Biochemist: The target is the low molecular weight protein arginine phosphatase from Eubacteriales.

Target sequence: MISKKILFVCTGNTCRSPMAEGLARLYFPEGVEIFSAGIQALDGDPVSPYAGQILQERGIDSRQHRAARLQKDTLAAAGLILTMTKAQKKLLVSIYPEYQDKIMQLGEWAGLDKEISDPWLGSLETYRLCAEEIEETIKAGIRRYQEKS

Starting minibinder sequence: SRARRRALIEAMRELKAIAEEIAEHGVPEGFELPFEPEPGYPDDPLSKVRILQRYARYLLFQALEAGADMEEALELSTQILELLERAHRRYQ

Predicted structure:
């Protein structure tokens, strides 16, 4: 059973997790709420220019995205929390050990041995490959849960 | 590796020195970021401070992935971000 509320987490909520949020909405069933936040986000930051461009190429409007700092209330409300890297998971579990049961790294959740590296300071192609990896990992995770039902 | 971990911590210390200067004196005219950002970021002093805040977060997680001590890296990152927040307030 897929959680009804899924939170994607990266560091700043301007690159990976906004792309994950936008891409995930293409594949998760109707009624699943999808959000994103950043462990050290600056509230109100827009999506990075390259991340915005990649999402726009997919027909996903990110111009209204405003980075949100991850807070205890956000973790409490989520049914599943998906981090981009194992380091982010480790840090988050260190800060919020009471929520460790619902914190997973994205590849781990999908049954894959892969992490989503930070594309920042990379080329547009680096961002595109990052988005493709996020998208494929999300699809694999959804198939995994659907096959178990 | 050990060498990458040391380089990342050194980059964080260099960023701290930049953040100290900017917090005290503001962004100097003609200030060049210590890296080349993607095109499309605004070029004003406040935007440069926000980009430096992003760089601090980038370095933190690169260092953690390279095996840096979590407590040490978090403390250094926190110090940098507090200085950059003070710098940010100069432009409010």
């Amino acid at each position: 059973m897929i959680s009804k509320k899924i939170l994607f987490v990266c560091t700043g909520n301007t690159c990976r997790s906004p792309m994950a949020e936008g891409l995930a909405r293409l594949y998760f069933p109707e009624g699943v709420e999808i959000f994103s936040a950043g462990i050290q986000a600056l509230d109100g930051d827009p999506v990075s220019p390259y991340a915005g461009q990649i999402l726009q190429e997919r027909g996903i409007d990110s111009r209204q995205h405003r980075a949100a700092r991850l807070q205890k209330d956000t973790l409490a409300a989520a049914g599943l929390i998906l981090t981009m890297t194992k380091a982010q998971k480790k840090l988050l579990v260190s800060i919020y050990p009471e929520y460790q049961d619902k914190i997973m790294q994205l590849g781990e959740w999908a049954g894959l041995d892969k992490e989503i590296s930070d594309p920042w300071l990379g080329s547009l192609e680096t961002y595109r490959l990052c988005a493709e990896e996020i998208e494929e990992t999300i699809k694999a995770g959804i198939r995994r849960y659907q096959e178990k039902s | 590796s050990r060498a990458r971990r040391r380089a990342l911590i050194e980059a964080m210390r260099e960023l701290k020195a930049i953040a100290e200067e900017i917090a005290e004196h503001g962004v100097p005219e003609g200030f060049e970021l210590p890296f080349e950002p993607e095109p499309g970021y605004p070029d004003d002093p406040l935007s440069k401070v926000r980009i430096l805040q992003r760089y601090a977060r980038y370095l933190l997680f690169q260092a953690l992935e390279a095996g840096a001590d979590m407590e040490e890296a978090l403390e250094l990152s926190t110090q940098i971000l507090e200085l950059l927040e003070r710098a940010h307030r100069r432009y409010q």

Structural biologist: All the structures and binding effects here are computed, and none is measured.

Biochemist: If the binder's R50Y/L74M mutant were made, would it lose grip on the target?

Structural biologist: No, its predicted grip stays about the same. On binder helix 2, R50 touches target L42 and forms a salt bridge with target D45. Tyrosine gives those up but rests against D45 and hydrogen-bonds to the target's P46 backbone, perhaps an even trade. On helix 3, methionine meets target L91 as leucine does. The starting design remains the template, the best so far, on which the next mutant is built.

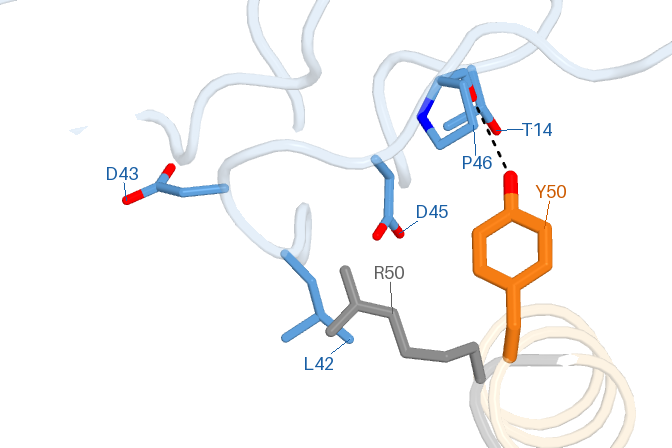
Binder mutation R50Y is shown near target L42, D45 and P46, with the old side chain gray, the new one orange and target residues blue. Throughout, dashed lines are the polar contacts of just the one model drawn; the text follows the consensus of the predictions, so the two can differ.

Biochemist: Explain what Y41E does to binding.

Structural biologist: It leaves predicted binding essentially unchanged. The binder's loop tyrosine lies against target P49 and hydrogen-bonds to target W120, whereas glutamate only grazes P49. Those tyrosine contacts seem dispensable.

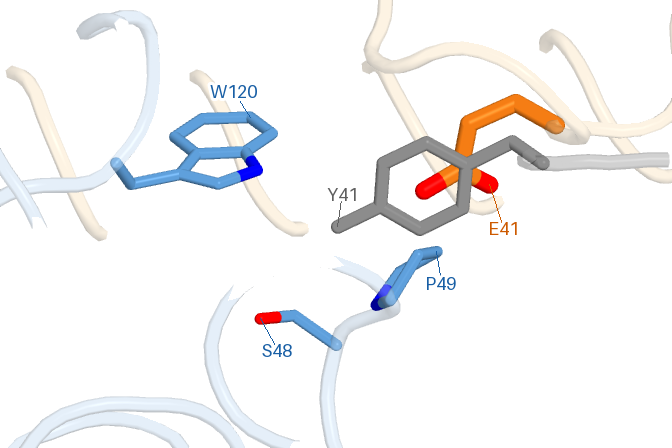
Binder mutation Y41E is shown with target S48, P49 and W120.

Biochemist: How does F61I look for binding?

Structural biologist: Unremarkable, with modelled binding about level. From helix 2, the binder's phenylalanine reaches target T11, A87, Q88 and L91, while isoleucine makes no lasting contact. Binder R54 gains a hydrogen bond to target T14, but the contacts don't clearly explain why losing the ring costs so little.

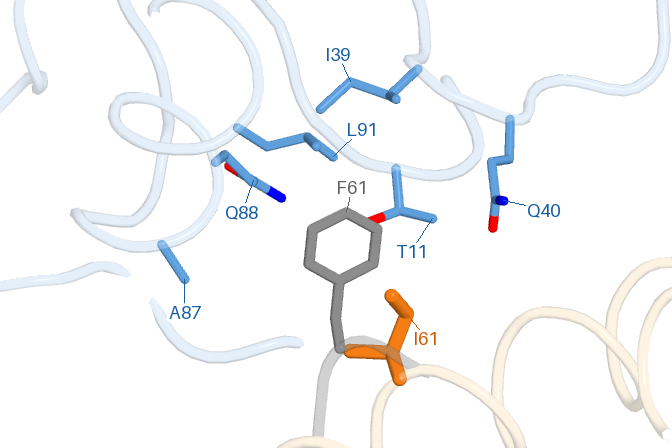
Binder mutation F61I is shown with target T11, A87, Q88 and L91.

Biochemist: True or false: M70E would boost the binder's affinity for the target.

Structural biologist: False; predicted affinity stays level. On binder helix 3, methionine leans on target K90 and L91, and glutamate hardly reaches either. No salt bridge forms despite the nearby lysine.

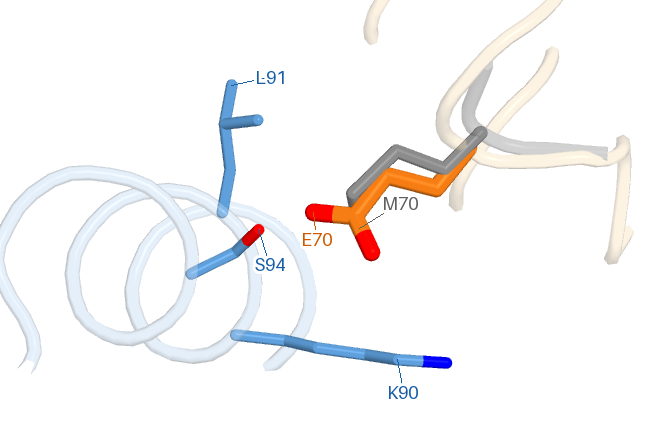
Binder mutation M70E is shown with target K90, L91 and S94.

Biochemist: Say what R54V with F61W does to the interaction.

Structural biologist: Nothing notable; the computed interaction holds. On binder helix 2, valine keeps R54's contact with target W120 but loses its salt bridge to target D118. Tryptophan retains F61's contacts, adds target I39 and hydrogen-bonds to target Q40. A gain may offset a loss, or both may matter little.

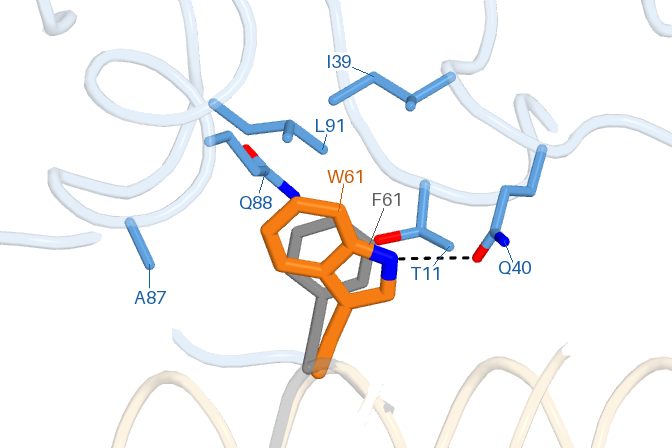
Binder mutation F61W is shown with target T11, I39, Q40 and L91.

Biochemist: Would an I51M/R54F mutant lose grip on the target?

Structural biologist: No, its grip is expected to stay much the same. Both helix 2 positions touch target W120 before and after. The salt bridge to target D118 disappears again, which suggests the template can do without it.

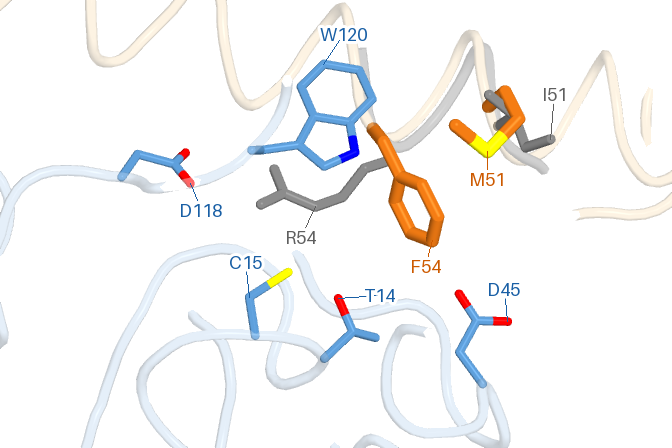
Binder mutations R54F and I51M are shown with target T14, D45, D118 and W120.

Biochemist: Explain what Q53M with Y58E does to binding.

Structural biologist: The pair impairs predicted binding, so the template stays. On helix 2, methionine keeps glutamine's contact with target L42. Binder Y58 covers target D118, W120 and L121, while glutamate loses L121 and puts a negative charge beside D118. Repulsion is a plausible cause, though neither mutation is tested alone.

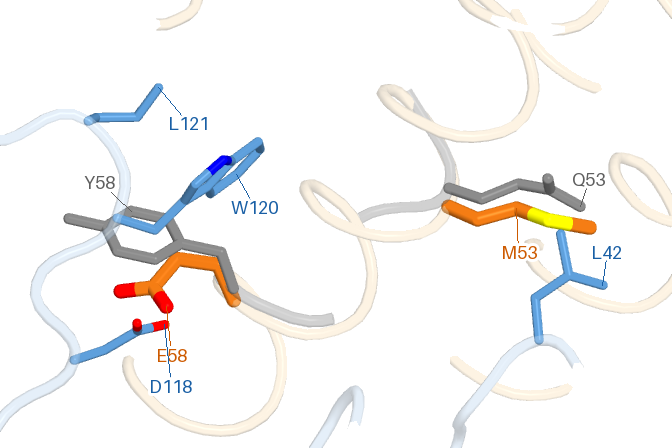
Binder mutations Y58E and Q53M are shown with target L42, D118, W120 and L121.

Biochemist: How does Y41E with Y58R look?

Structural biologist: Poor; modelled binding deteriorates. Binder E41 again only brushes target P49. Arginine touches target W120 and hydrogen-bonds to its backbone, but loses tyrosine's contacts with target D118 and L121. Since Y41E alone is neutral, suspicion falls on Y58R. This patch may prefer an uncharged partner.

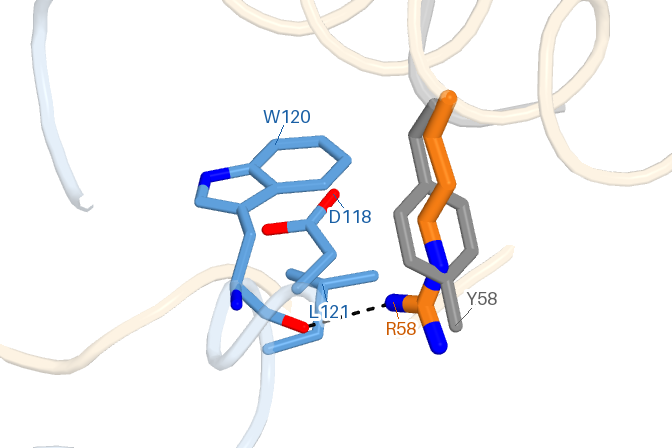
Binder mutation Y58R is shown with target D118, W120 and L121.

Biochemist: True or false: R50P with Y58A would boost affinity.

Structural biologist: False; predicted affinity goes down. The binder cannot be placed reliably on the target, so its new contacts are unknown. Proline cannot keep R50's salt bridge to target D45 and may distort helix 2, while alanine removes the ring beside target W120. Either could contribute.

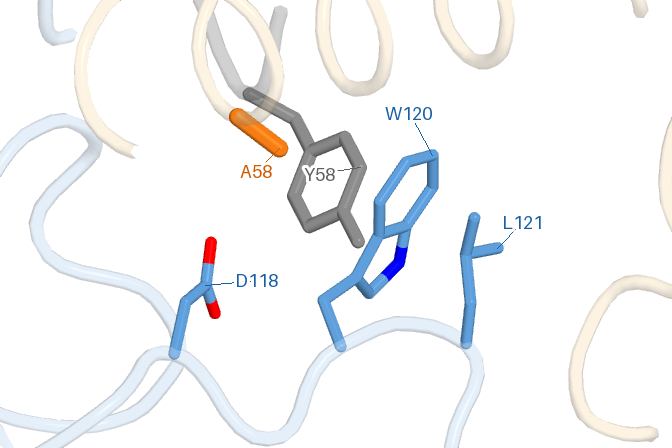
Binder mutation Y58A is shown with target D118, W120 and L121.

Biochemist: Say what E38T with R57H does to the interaction.

Structural biologist: Very little; the modelled interaction holds. In the binder's loop, E38 touches target P49, Y50 and Y127, with hydrogen bonds to Y127 and the Y50 backbone. Threonine keeps only the packing against Y50. On helix 2, histidine loses arginine's contact with target L42, but still touches target T11 and Q40 and hydrogen-bonds to the Q40 backbone.

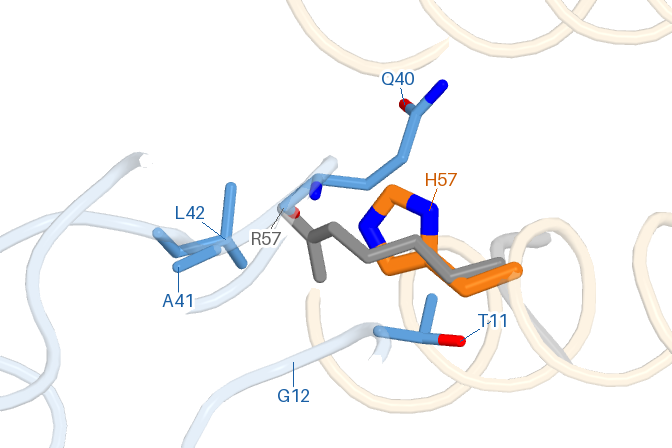
Binder mutation R57H is shown with target T11, Q40 and L42.

Biochemist: If the L81A mutant were made, would it lose grip?

Structural biologist: No, its computed grip is about the same. This helix 3 leucine only skims target Q40, and alanine has no stable contact, so there appears to be little to lose.

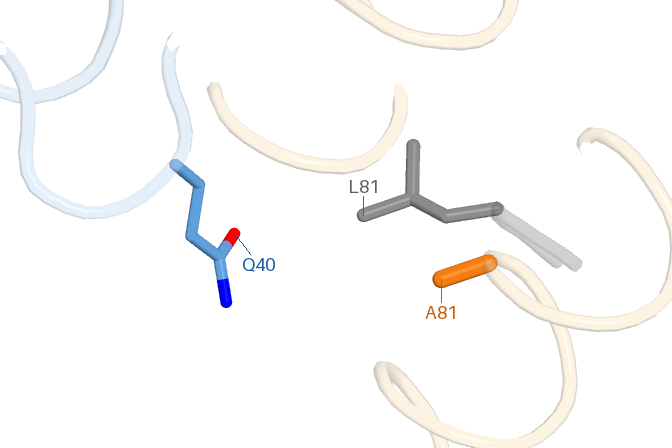
Binder mutation L81A is shown with target Q40.

Biochemist: Explain what R57N does to binding.

Structural biologist: It greatly enhances predicted binding, and this mutant becomes the template. Asparagine keeps arginine's contacts with target T11 and Q40, including the backbone hydrogen bond, and lets go of target L42. Elsewhere, binder E38 gains a hydrogen bond to target S48, binder Y55 reaches target L121, and binder F61 reaches target I39.

A compact, neutral amide may satisfy the target's backbone while letting neighbouring residues settle closer. That is an inference: histidine makes the same direct contacts with no gain, albeit alongside E38T, so those contacts alone don't explain the improvement.

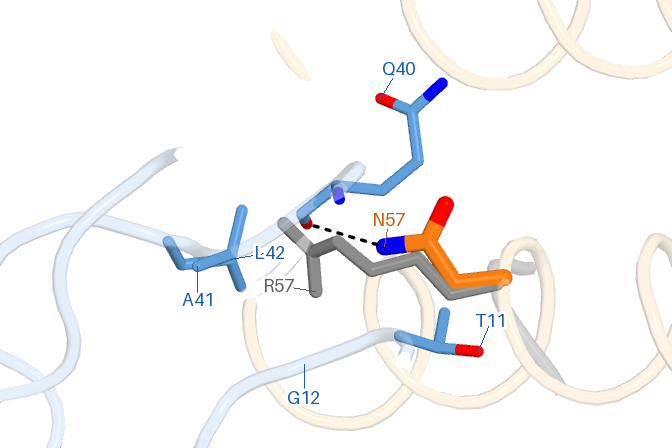
Binder mutation R57N is shown with target T11, Q40 and L42.

Biochemist: How does Y58L with L74F look on that template?

Structural biologist: Very promising: predicted binding improves by a large margin, and both mutations join R57N in the template. At binder position 58, leucine keeps target W120 but gives up target D118 and L121. At position 74, where leucine touches only target L91, phenylalanine also reaches target I39, Q40 and I95. Binder Q53 gains a hydrogen bond to the target's Q40 backbone, and binder R50 settles against target D45 and P46.

The new ring plausibly fills a largely hydrophobic patch, while leucine preserves a nonpolar partner for the target's tryptophan. The mutations arrive together, so neither can take the credit alone.

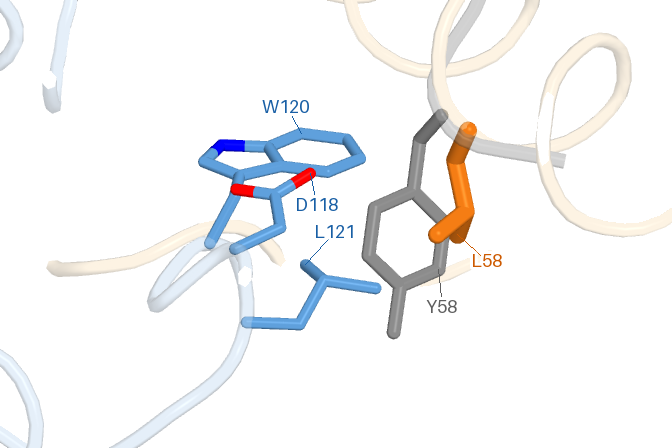
Binder mutation Y58L is shown with target D118, W120 and L121.

Biochemist: True or false: Y41F with Q53N would boost affinity.

Structural biologist: False; expected affinity stays level with the template, and neither is kept. Phenylalanine rests on target P49 as tyrosine does. Asparagine, like glutamine, touches target L42 and hydrogen-bonds to the target's Q40 backbone. Both mutations preserve the chemistry in use.

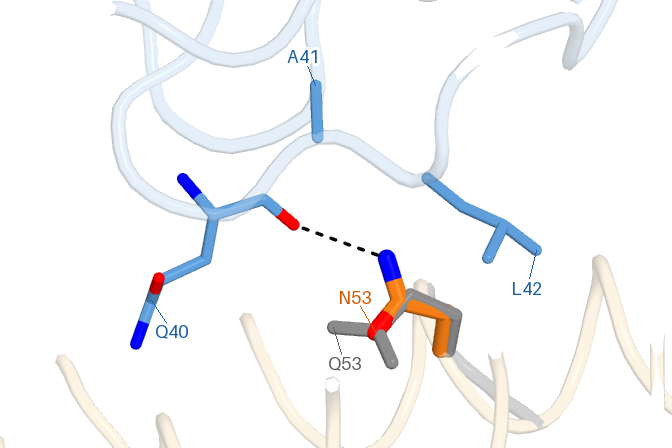
Binder mutation Q53N is shown with target Q40, A41 and L42.

Biochemist: Say what L58M does to the interaction.

Structural biologist: Nothing notable; the predicted interaction holds, and leucine stays. Methionine keeps the contact with target W120 and adds target L121. Either hydrophobic side chain seems adequate, and reaching L121 brings no evident benefit.

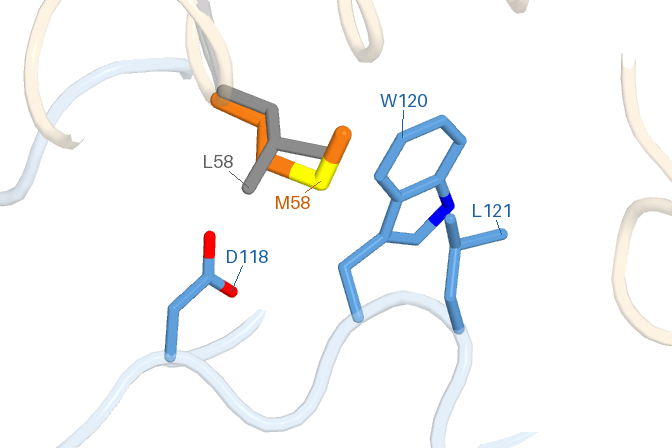
Binder mutation L58M is shown with target D118, W120 and L121.

Biochemist: Would an L81Y mutant lose grip on the target?

Structural biologist: No, its modelled grip stays about the same. In the current template, binder L81 lies against target Q40, L42 and R69. Tyrosine keeps these, adds target A41 and hydrogen-bonds to its backbone. However, binder Q53 and N57 lose their hydrogen bonds to the target's Q40 backbone, which may cancel the gain. Leucine stays.

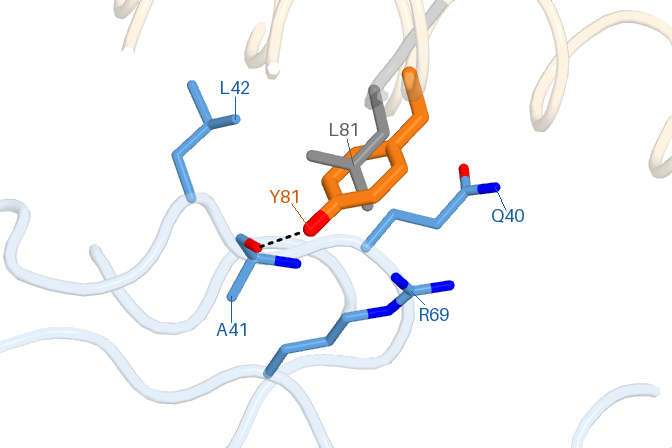
Binder mutation L81Y is shown with target Q40, A41, L42 and R69.

Biochemist: Explain what L60D with L84V does to binding.

Structural biologist: The pair impairs predicted binding and is not kept. On helix 2, L60 grazes target Q40, while aspartate makes no lasting contact. On helix 3, valine sits against target L42, which L84 scarcely reaches. These contacts don't explain the decline. A charge in place of leucine, or valine's weaker preference for helices, might unsettle the binder's own fold.

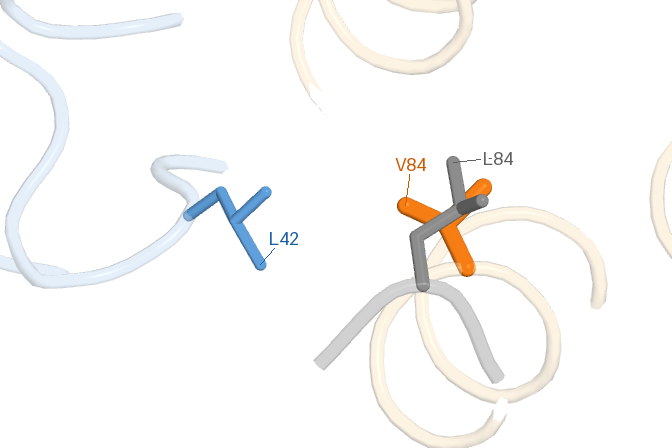
Binder mutation L84V is shown with target L42.

Biochemist: Which design comes out best overall?

Structural biologist: The template carrying R57N, Y58L and L74F. It is predicted to bind far better than the start, and its interface is modelled with confidence.

Its sequence is: SRARRRALIEAMRELKAIAEEIAEHGVPEGFELPFEPEPGYPDDPLSKVRILQRYANLLLFQALEAGADMEEAFELSTQILELLERAHRRYQ

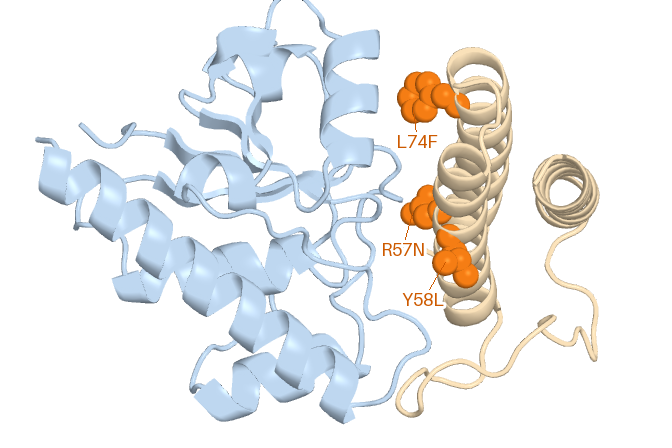
The whole final complex is shown with the target pale blue, the binder pale orange and the side chains that differ from the start as orange spheres.

Biochemist: So what does this target want from a binder?

Structural biologist: The predictions favor a compact polar residue at binder position 57, with asparagine hydrogen-bonding to the target's Q40 backbone. They also favor the combination of phenylalanine at 74, against target I39, L91 and I95, and a medium-sized hydrophobic residue at 58, leucine or methionine, against target W120.

Around that core, binder Q53, S77 and T78 offer hydrogen bonds to target Q40. Binder F35 and Y55 put aromatic rings against target W120, and binder R50 and R54 pair with target D45. Binder positions 41, 61, 70 and 81 each tolerate a change of side chain, and extra contacts do not by themselves mean tighter predicted binding.

The predictions argue against a charged or very small residue at 58, proline at 50, and aspartate at 60 with valine at 84. All those warnings come from paired mutations, and the best supported is to avoid charge at binder position 58, beside target W120.